# Designing a nanobody against a DUF4878 domain-containing protein

The target was a DUF4878 domain-containing protein from Ignavibacteria.

Target sequence: MKKMISFSLLILFSFTLMKCGSSPGPGDTVKEFFDAAENNNVEAASNLLAPELKTLLGEKKLEKALGEQSKEIKEKGGISDIEIFDEKIEETSATLKFKITYGNGEVKEDKAKLIKTEDGWKIGASK

Starting nanobody, numbered sequentially along the chain: EVQLVESGGGLVQAGGSLRLSCVASGISDIGWIEAWYRQPPGNERDWVATIGFGLILYADSVKGRFTVSRDNAKNTLYLQMNSLEPEDTATYYCWDFDDDIWGQGTLVTVSS

Structure prediction before any mutation:
Amino acid sequence: MKKMISFSLLILFSFTLMKCGSSPGPGDTVKEFFDAAENNNVEAASNLLAPELKTLLGEKKLEKALGEQSKEIKEKGGISDIEIFDEKIEETSATLKFKITYGNGEVKEDKAKLIKTEDGWKIGASK
Amino acid sequence: EVQLVESGGGLVQAGGSLRLSCVASGISDIGWIEAWYRQPPGNERDWVATIGFGLILYADSVKGRFTVSRDNAKNTLYLQMNSLEPEDTATYYCWDFDDDIWGQGTLVTVSS
């Protein structure tokens, strides 16, 4: 008797319905900011801030503040790790918590609110 | 909704010190971008200091005398004011950038 073996070649792509991964998410944005800050990359760090926050701070004062942050990070032995947790992502906004571990063993926990712009996620919020 | 309450204002002689507190309450936590502003009598509100995300900025008029800090566990923003001058007389407000919320203010009077 004939055995019909159906070769269902199921190329099961486990599709995670995610946006294309070419852009950093909110957690990646926070990590990129602190990497830029550690390296005193003022342009890169500034570009990750929401436009309204940059306007409020002013370019000259922001450059100085980033330089002081870079110095503080280096004095603590650099950034050893950044953990992202409690991330809540909405269509145009996100909130998260993060923990920085410094090279000297010091730990800092903080929070961030981000907005999604045409240029990706930015730190800070619009009204 | 977050509510901000300032405290610690009062009368102090020139050269003295005060520490202001701003306590956040409500559903949302503080820990984002916050600022101190002040309104001298008969004048507009002036920016004093901003803190958030590891960034700390000061107005030139208070740099070296004032220190902003934050205790996230207590949802509290601080302003340590040293070497006070009569020109520092103002109502001091805390402000949350992310929610655009102001406190009610605390009066600081610096006598000569």

All structures and binding effects here are model predictions, and experiments might show something different.

## CDR3 and the target's C-terminal loop

The first design changed the nanobody's tyrosine 58 to glutamine in CDR2, and phenylalanine 97 to asparagine and aspartate 98 to phenylalanine in CDR3. It was a poorer predicted binder than the starting sequence, which remained the reference. Phe97 had rested against target Glu52, Leu53, Leu56 and Gly124, whereas Asn97 made no lasting contact. Phe98 still lay against target Lys113 but lacked the aspartate's hydrogen bond to the Ala125 backbone, and position 58 only grazed the target either way. The lost packing at 97 was a plausible cause, though the three effects could not be separated.

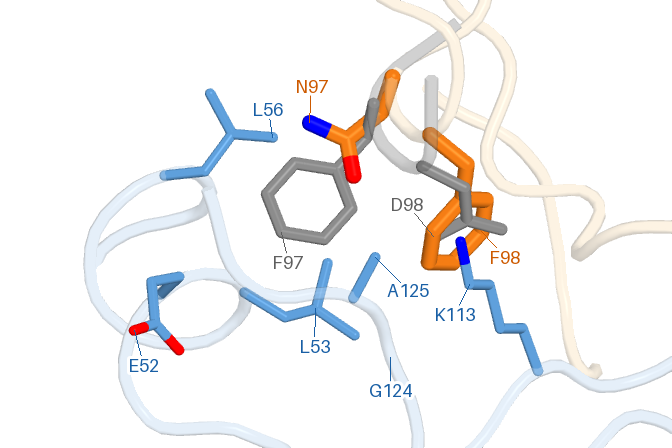
Aspartate 98 to phenylalanine and phenylalanine 97 to asparagine near target Leu53, Leu56, Lys113 and Ala125, with old side chains gray, new ones orange and target residues blue. These views use one predicted model apiece and draw its polar contacts as dashes; a bond that most other predictions lack is treated as absent in the text.

Changing phenylalanine 97 to tyrosine was predicted to improve binding. The ring stayed against target Leu53, Leu56 and Gly124, and the residue gained a hydrogen bond to the Ala125 backbone and another from its own backbone to target Lys127. Tyrosine seemed to suit a site with nonpolar helix residues on one side and polar loop backbone on the other. This design became the reference.

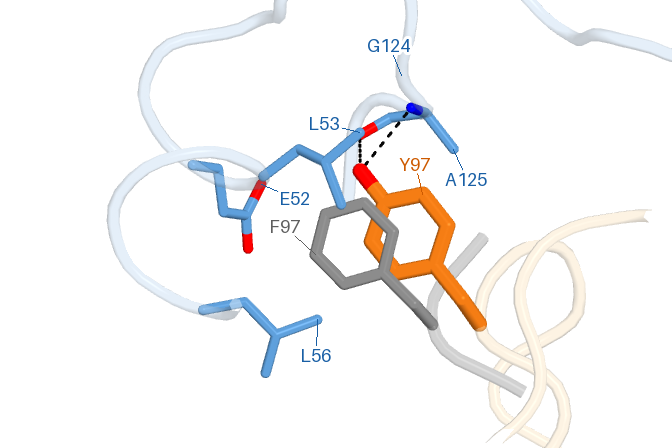
Phenylalanine 97 to tyrosine, with target Glu52, Leu53, Leu56, Gly124 and Ala125.

The next substitution, tyrosine 97 to glycine, was predicted to be strongly deleterious. With no side chain, the position lost its packing against the target's leucines and loop, and both hydrogen bonds disappeared. The tyrosine evidently served as an anchor, and it was kept.

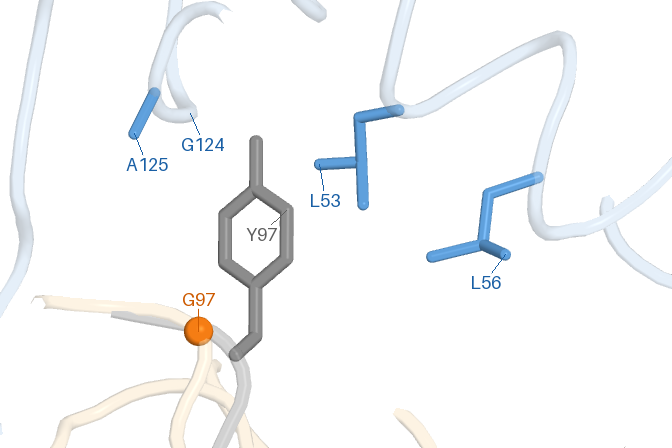
Tyrosine 97 to glycine, with target Leu53, Leu56, Gly124 and Ala125.

## CDR2, CDR3 and the target's helices

A design combining phenylalanine 53 to asparagine and isoleucine 56 to methionine in CDR2 with aspartate 98 to tryptophan was expected to be a much weaker binder. It could not be placed reliably on the target, so its contacts were unknown. In the reference, Phe53 filled a hydrophobic pocket of target Val30, Phe33, Phe34, Phe98, Ala112 and Ile123. Asp98 formed a salt bridge with target Lys113, while Ile56 was peripheral. A polar amide would probably suit that pocket badly, but the lost charge could also have mattered.

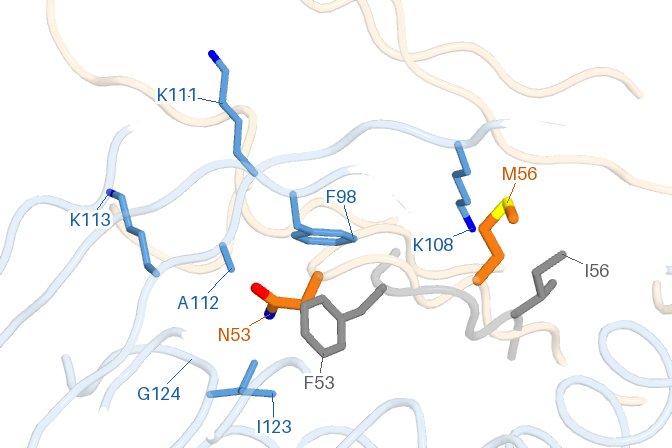
Phenylalanine 53 to asparagine and isoleucine 56 to methionine, with target Phe98, Lys108, Ala112 and Ile123.

Leucine 57 to valine, in CDR2, was predicted to impair binding. The nanobody's leucine had spanned three helix residues, the target's own Leu57, Lys61 and Ala65. Valine retained only Lys61. Being one carbon shorter and branched next to the backbone, it probably could not cover the same surface, so leucine stayed.

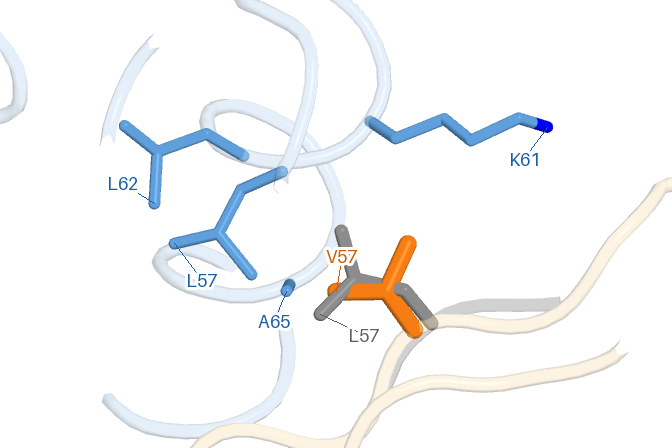
Nanobody leucine 57 to valine, with target Leu57, Lys61, Leu62 and Ala65.

Phenylalanine 53 to tyrosine, tyrosine 58 to tryptophan and tyrosine 97 to aspartate together gave a poorer predicted binder. Tyr53 lost contact with the pocket's three phenylalanines and lay instead against target Leu53, Ala112, Lys113, Ile123 and Gly124. Trp58 lacked the backbone hydrogen bond that Tyr58 had made to target Lys61, and Asp97 only brushed target Leu56. With several attachment points disturbed at once, no single substitution could be blamed.

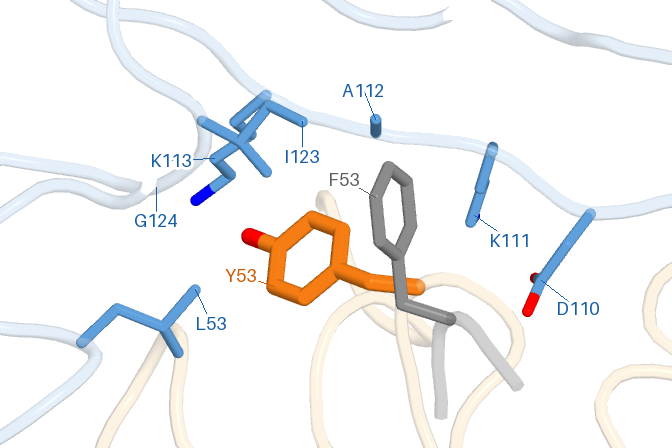
Phenylalanine 53 to tyrosine, with target Leu53, Ala112, Lys113, Ile123 and Gly124.

With leucine 55 to tyrosine, in CDR2, the design was expected to be a far weaker binder. Leu55 had nestled against target Leu62, Ala65 and Leu66. The tyrosine kept Ala65 and met target Leu57 but lost the other two leucines, and the salt bridge from framework Asp60 to target Lys61 also broke. A long, flat ring with a polar tip seemed a poor fit for this compact nonpolar site.

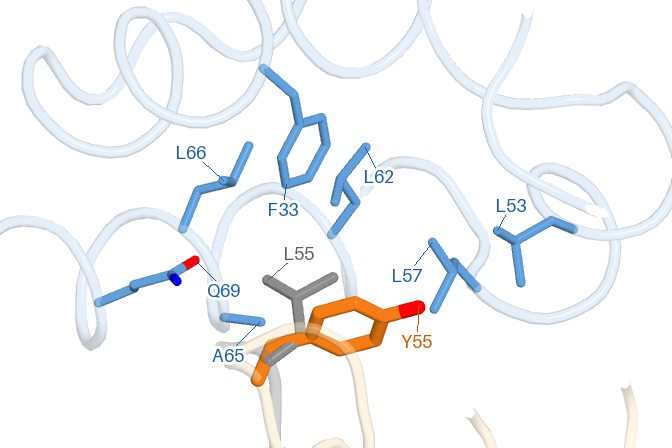
Leucine 55 to tyrosine, with target Leu57, Leu62, Ala65 and Leu66.

Back in CDR3, tyrosine 97 to isoleucine was predicted to impair binding severely. Isoleucine packed only against target Leu56, giving up Leu53, the loop contacts and both hydrogen bonds. Hydrophobicity alone was apparently not enough here, and the reach of the ring seemed to matter.

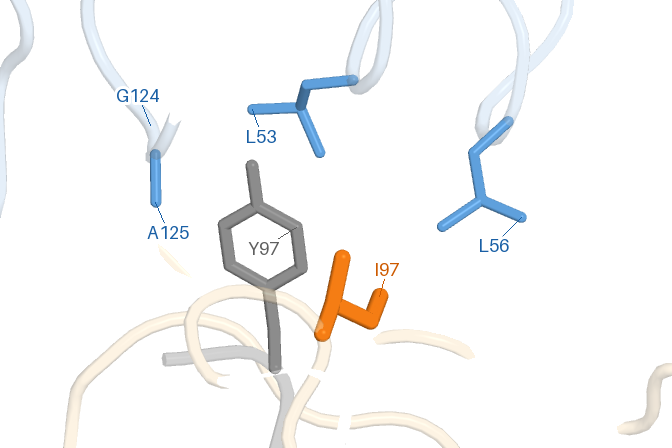
Tyrosine 97 to isoleucine, with target Leu53, Leu56, Gly124 and Ala125.

Leucine 55 to alanine produced a much poorer predicted binder. The methyl group only skimmed target Ala65 and Gln69, leaving Leu62 and Leu66 without their partner. The neighboring nanobody Leu57 also lost contact with target Leu57. Taken with the tyrosine result, this suggested that position 55 needed a side chain of about leucine's size.

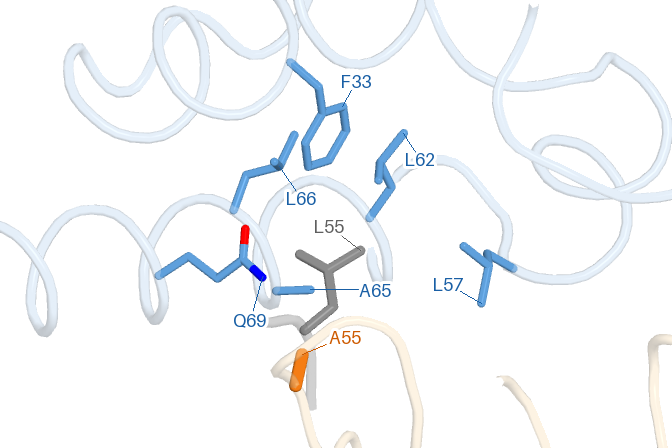
Leucine 55 to alanine, with target Leu62, Ala65, Leu66 and Gln69.

Three CDR2 substitutions, glycine 54 to aspartate, leucine 55 to isoleucine and tyrosine 58 to phenylalanine, were jointly predicted to be highly deleterious. Gly54 had bonded to target Gln69 through its backbone. Asp54 also bonded to Gln69 and gained a salt bridge to target Lys108, but it placed a negative charge against target Phe34 and near Asp110. Ile55 kept target Leu62 and Leu66 while exchanging Ala65 for Phe33, and Phe58 lost the backbone bond to target Lys61. The awkwardly placed charge was one possible cause, though it was not isolated.

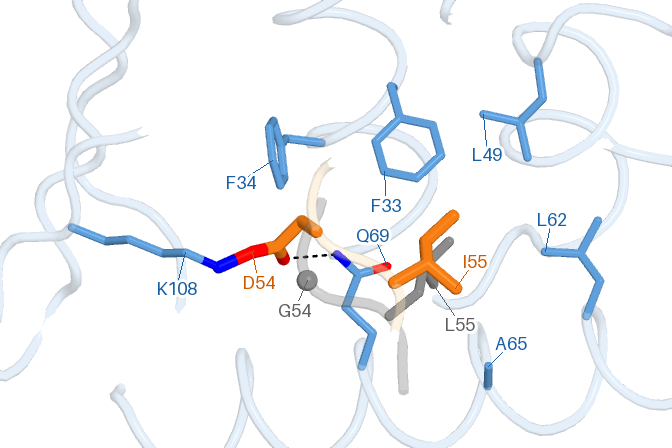
Leucine 55 to isoleucine and glycine 54 to aspartate, with target Phe33, Phe34, Leu62, Gln69 and Lys108.

Glycine 54 to proline, on its own, was predicted to impair binding greatly. Proline kept the backbone bond to target Gln69 and even added packing against target Phe33 and Leu49. Elsewhere, however, Asp60 lost its salt bridge and Tyr97 lost contact with target Leu53. The loop may have needed glycine's small size or backbone freedom to seat the nanobody, and Gly54 was retained.

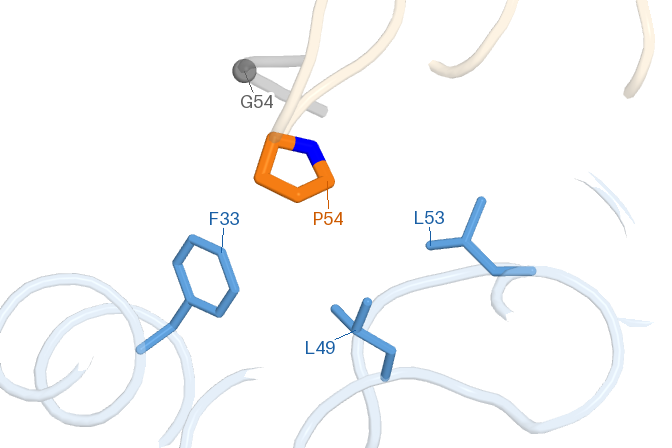
Glycine 54 to proline, with target Phe33, Leu49 and Leu53 and the old binder laid onto the new pose.

## CDR1 and CDR2 across the strands and helices

In CDR1, glycine 31 to lysine was predicted to be neutral. Glycine had only grazed Lys111 on a target strand, and the lysine made similarly faint contact with Asp110 and Lys111. Nearby nanobody residues gained some strand contacts, while Tyr97 lost its packing on target Gly124. Position 31 appeared to lie at a tolerant edge, and the reference was unchanged.

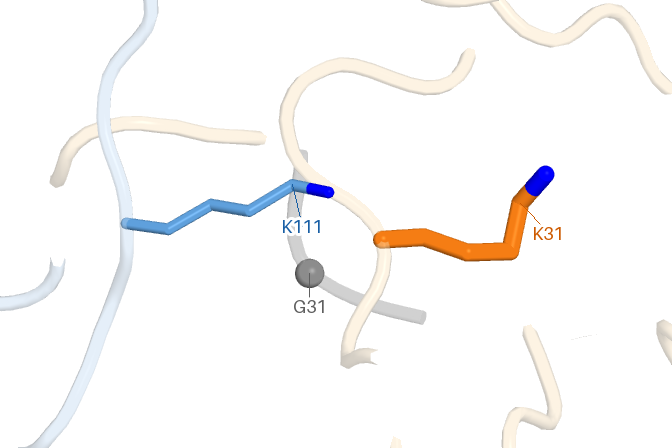
Glycine 31 to lysine beside target Lys111, with the old binder laid onto the new pose.

The design carrying leucine 57 to isoleucine was expected to be a weaker binder. Isoleucine held target Lys61 and Ala65 but, like valine, missed target Leu57. A new salt bridge between nanobody Asp100 and target Lys127 did not make up the difference. Since leucine and isoleucine are the same size, the position of the branch seemed to matter.

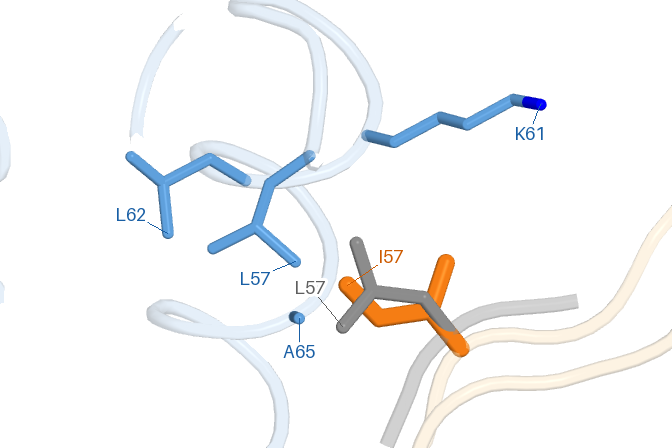
Nanobody leucine 57 to isoleucine, with target Leu57, Lys61, Leu62 and Ala65.

Glycine 31 to threonine, tryptophan 32 to leucine and phenylalanine 53 to isoleucine were together predicted to leave binding about the same. Thr31 made no persistent contact. In CDR1, Trp32 had lain along target Lys111, Ala112 and Lys113, whereas Leu32 met Ala112, Ile123 and Gly124. Ile53 retained only target Phe33 from the pocket. Gains and losses may have cancelled, and the set was not carried forward.

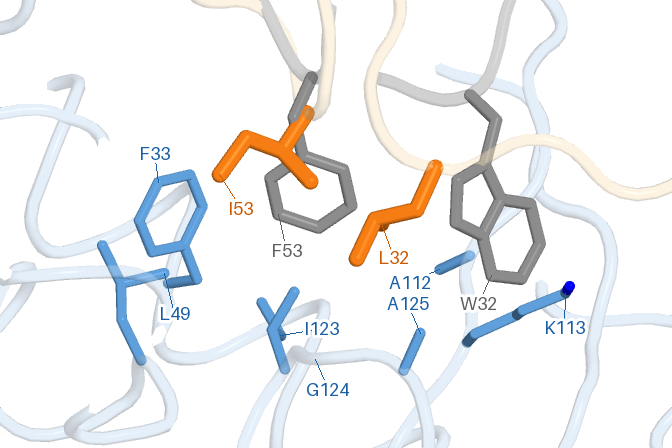
Phenylalanine 53 to isoleucine and tryptophan 32 to leucine, with target Phe33, Ala112, Ile123 and Gly124.

Tryptophan 32 to leucine alone was predicted to be beneficial. Leucine gave up the three strand contacts and packed against target Ile123, while Tyr97 gained contact with target Glu52 and framework Asn72 bonded to target Asp110. A smaller hydrophobic group may have settled against Ile123 more readily than the bulky indole. The result also suggested that the other two substitutions in the preceding design had together offset this benefit. This design became the reference.

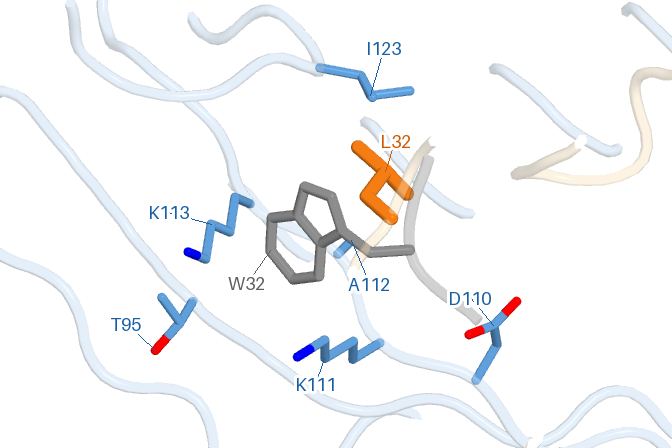
Tryptophan 32 to leucine, with target Lys111, Ala112, Lys113 and Ile123.

Leucine 57 to aspartate made for a far poorer predicted binder. The packing against target Leu57, Lys61 and Ala65 shrank to a glancing contact with Lys61, and no salt bridge formed despite the opposite charges. The lysine probably served this position through its nonpolar stem, which a short carboxylate could not cover.

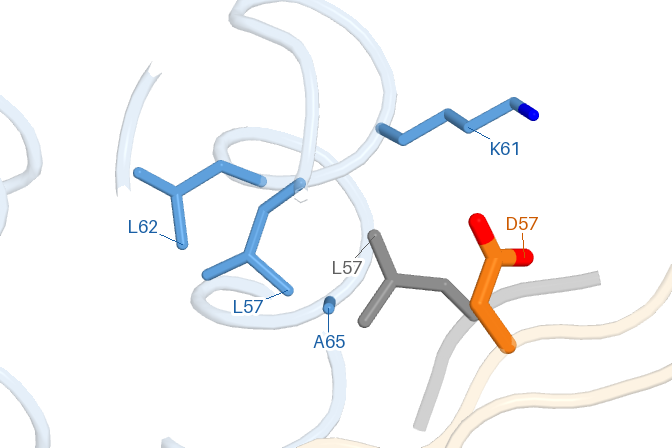
Nanobody leucine 57 to aspartate, with target Leu57, Lys61, Leu62 and Ala65.

A design with isoleucine 30 to asparagine, leucine 32 to phenylalanine and phenylalanine 53 to methionine was expected to be a stronger binder. Ile30 in CDR1 had scarcely met target Lys111, whereas Asn30 formed a backbone hydrogen bond to it. Phe32 kept target Ile123 and added Lys111, Ala112, Lys113 and Gly124, combining much of what tryptophan and leucine had each reached. The flexible, nonpolar Met53 preserved all the pocket contacts except target Val30. The credit belonged to the set, and all three entered the reference.

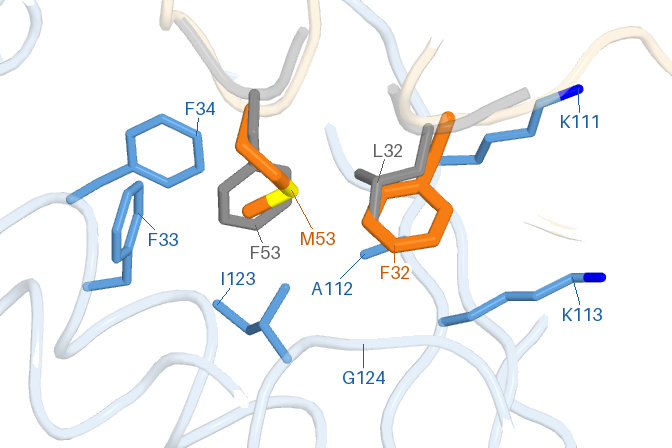
Phenylalanine 53 to methionine and leucine 32 to phenylalanine, with target Phe33, Phe34, Lys111, Ala112 and Ile123.

## The three loops around the target

Tyrosine 97 to leucine was predicted to be deleterious. In this reference, Tyr97 packed against the target's helix and C-terminal loop and made hydrogen bonds with Glu52, Ala125 and Lys127. Leucine only brushed target Leu53, Leu56 and Ala125, and the salt bridge from nanobody Asp99 to target Lys113 was lost. As with isoleucine, an aliphatic side chain seemed unable to bridge the site.

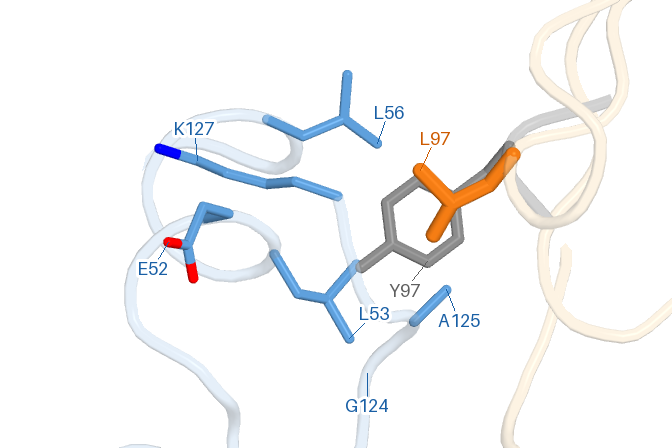
Tyrosine 97 to leucine, with target Glu52, Leu53, Leu56, Ala125 and Lys127.

Aspartate 29 to threonine in CDR1, phenylalanine 32 to tyrosine and isoleucine 56 to tyrosine were predicted to be neutral as a group. Positions 29 and 56 made only marginal contacts before and after. Tyr32 remained along target Lys111, Ala112 and Lys113 but lost Ile123 and Gly124. The contacts did not explain why that loss carried no apparent cost, and the reference stood.

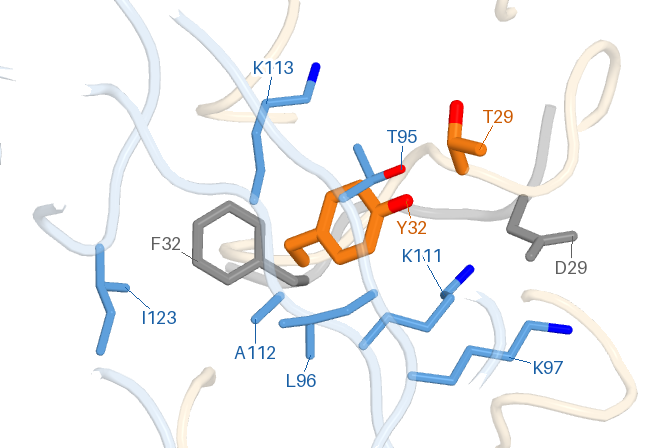
Phenylalanine 32 to tyrosine and aspartate 29 to threonine, with target Lys97, Lys111, Ala112, Lys113 and Ile123.

## The interface as a whole

The best design overall carried four substitutions from the start: isoleucine 30 to asparagine, tryptophan 32 to phenylalanine, phenylalanine 53 to methionine and phenylalanine 97 to tyrosine. It was expected to be a much stronger binder than the starting nanobody, and its interface was predicted with confidence.

Final sequence: EVQLVESGGGLVQAGGSLRLSCVASGISDNGFIEAWYRQPPGNERDWVATIGMGLILYADSVKGRFTVSRDNAKNTLYLQMNSLEPEDTATYYCWDYDDDIWGQGTLVTVSS

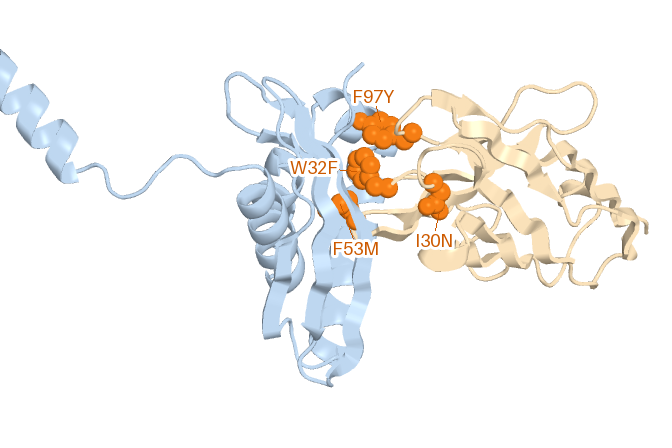
The whole final complex, with the target pale blue, the nanobody pale orange and the side chains that differ from the start as orange spheres.

For this target, the predictions favored well-fitted hydrophobic side chains with polar contacts around them. In CDR3, they favored tyrosine at 97, joining target Leu53 and Leu56 to the C-terminal loop through packing and hydrogen bonds. In CDR2, they favored glycine at 54, leucines at 55 and 57 against the helices, and methionine or phenylalanine at 53 in the pocket around target Phe33, Phe34 and Phe98. In CDR1, leucine at 32 was preferred to tryptophan, and phenylalanine did well there alongside Asn30 and Met53, with both reaching target Ile123. Nanobody Asp60, Arg70 and Asp99 supplied salt bridges to target Lys61, Asp110 and Lys113, though none was varied. Positions 29, 31 and 56 appeared more tolerant.

The predictions argued against non-aromatic residues at 97, alanine or tyrosine at 55, valine, isoleucine or aspartate at 57, and proline at 54. Polar residues at 53 and aspartate at 54 also looked unfavorable, although they were seen only in combination with other substitutions.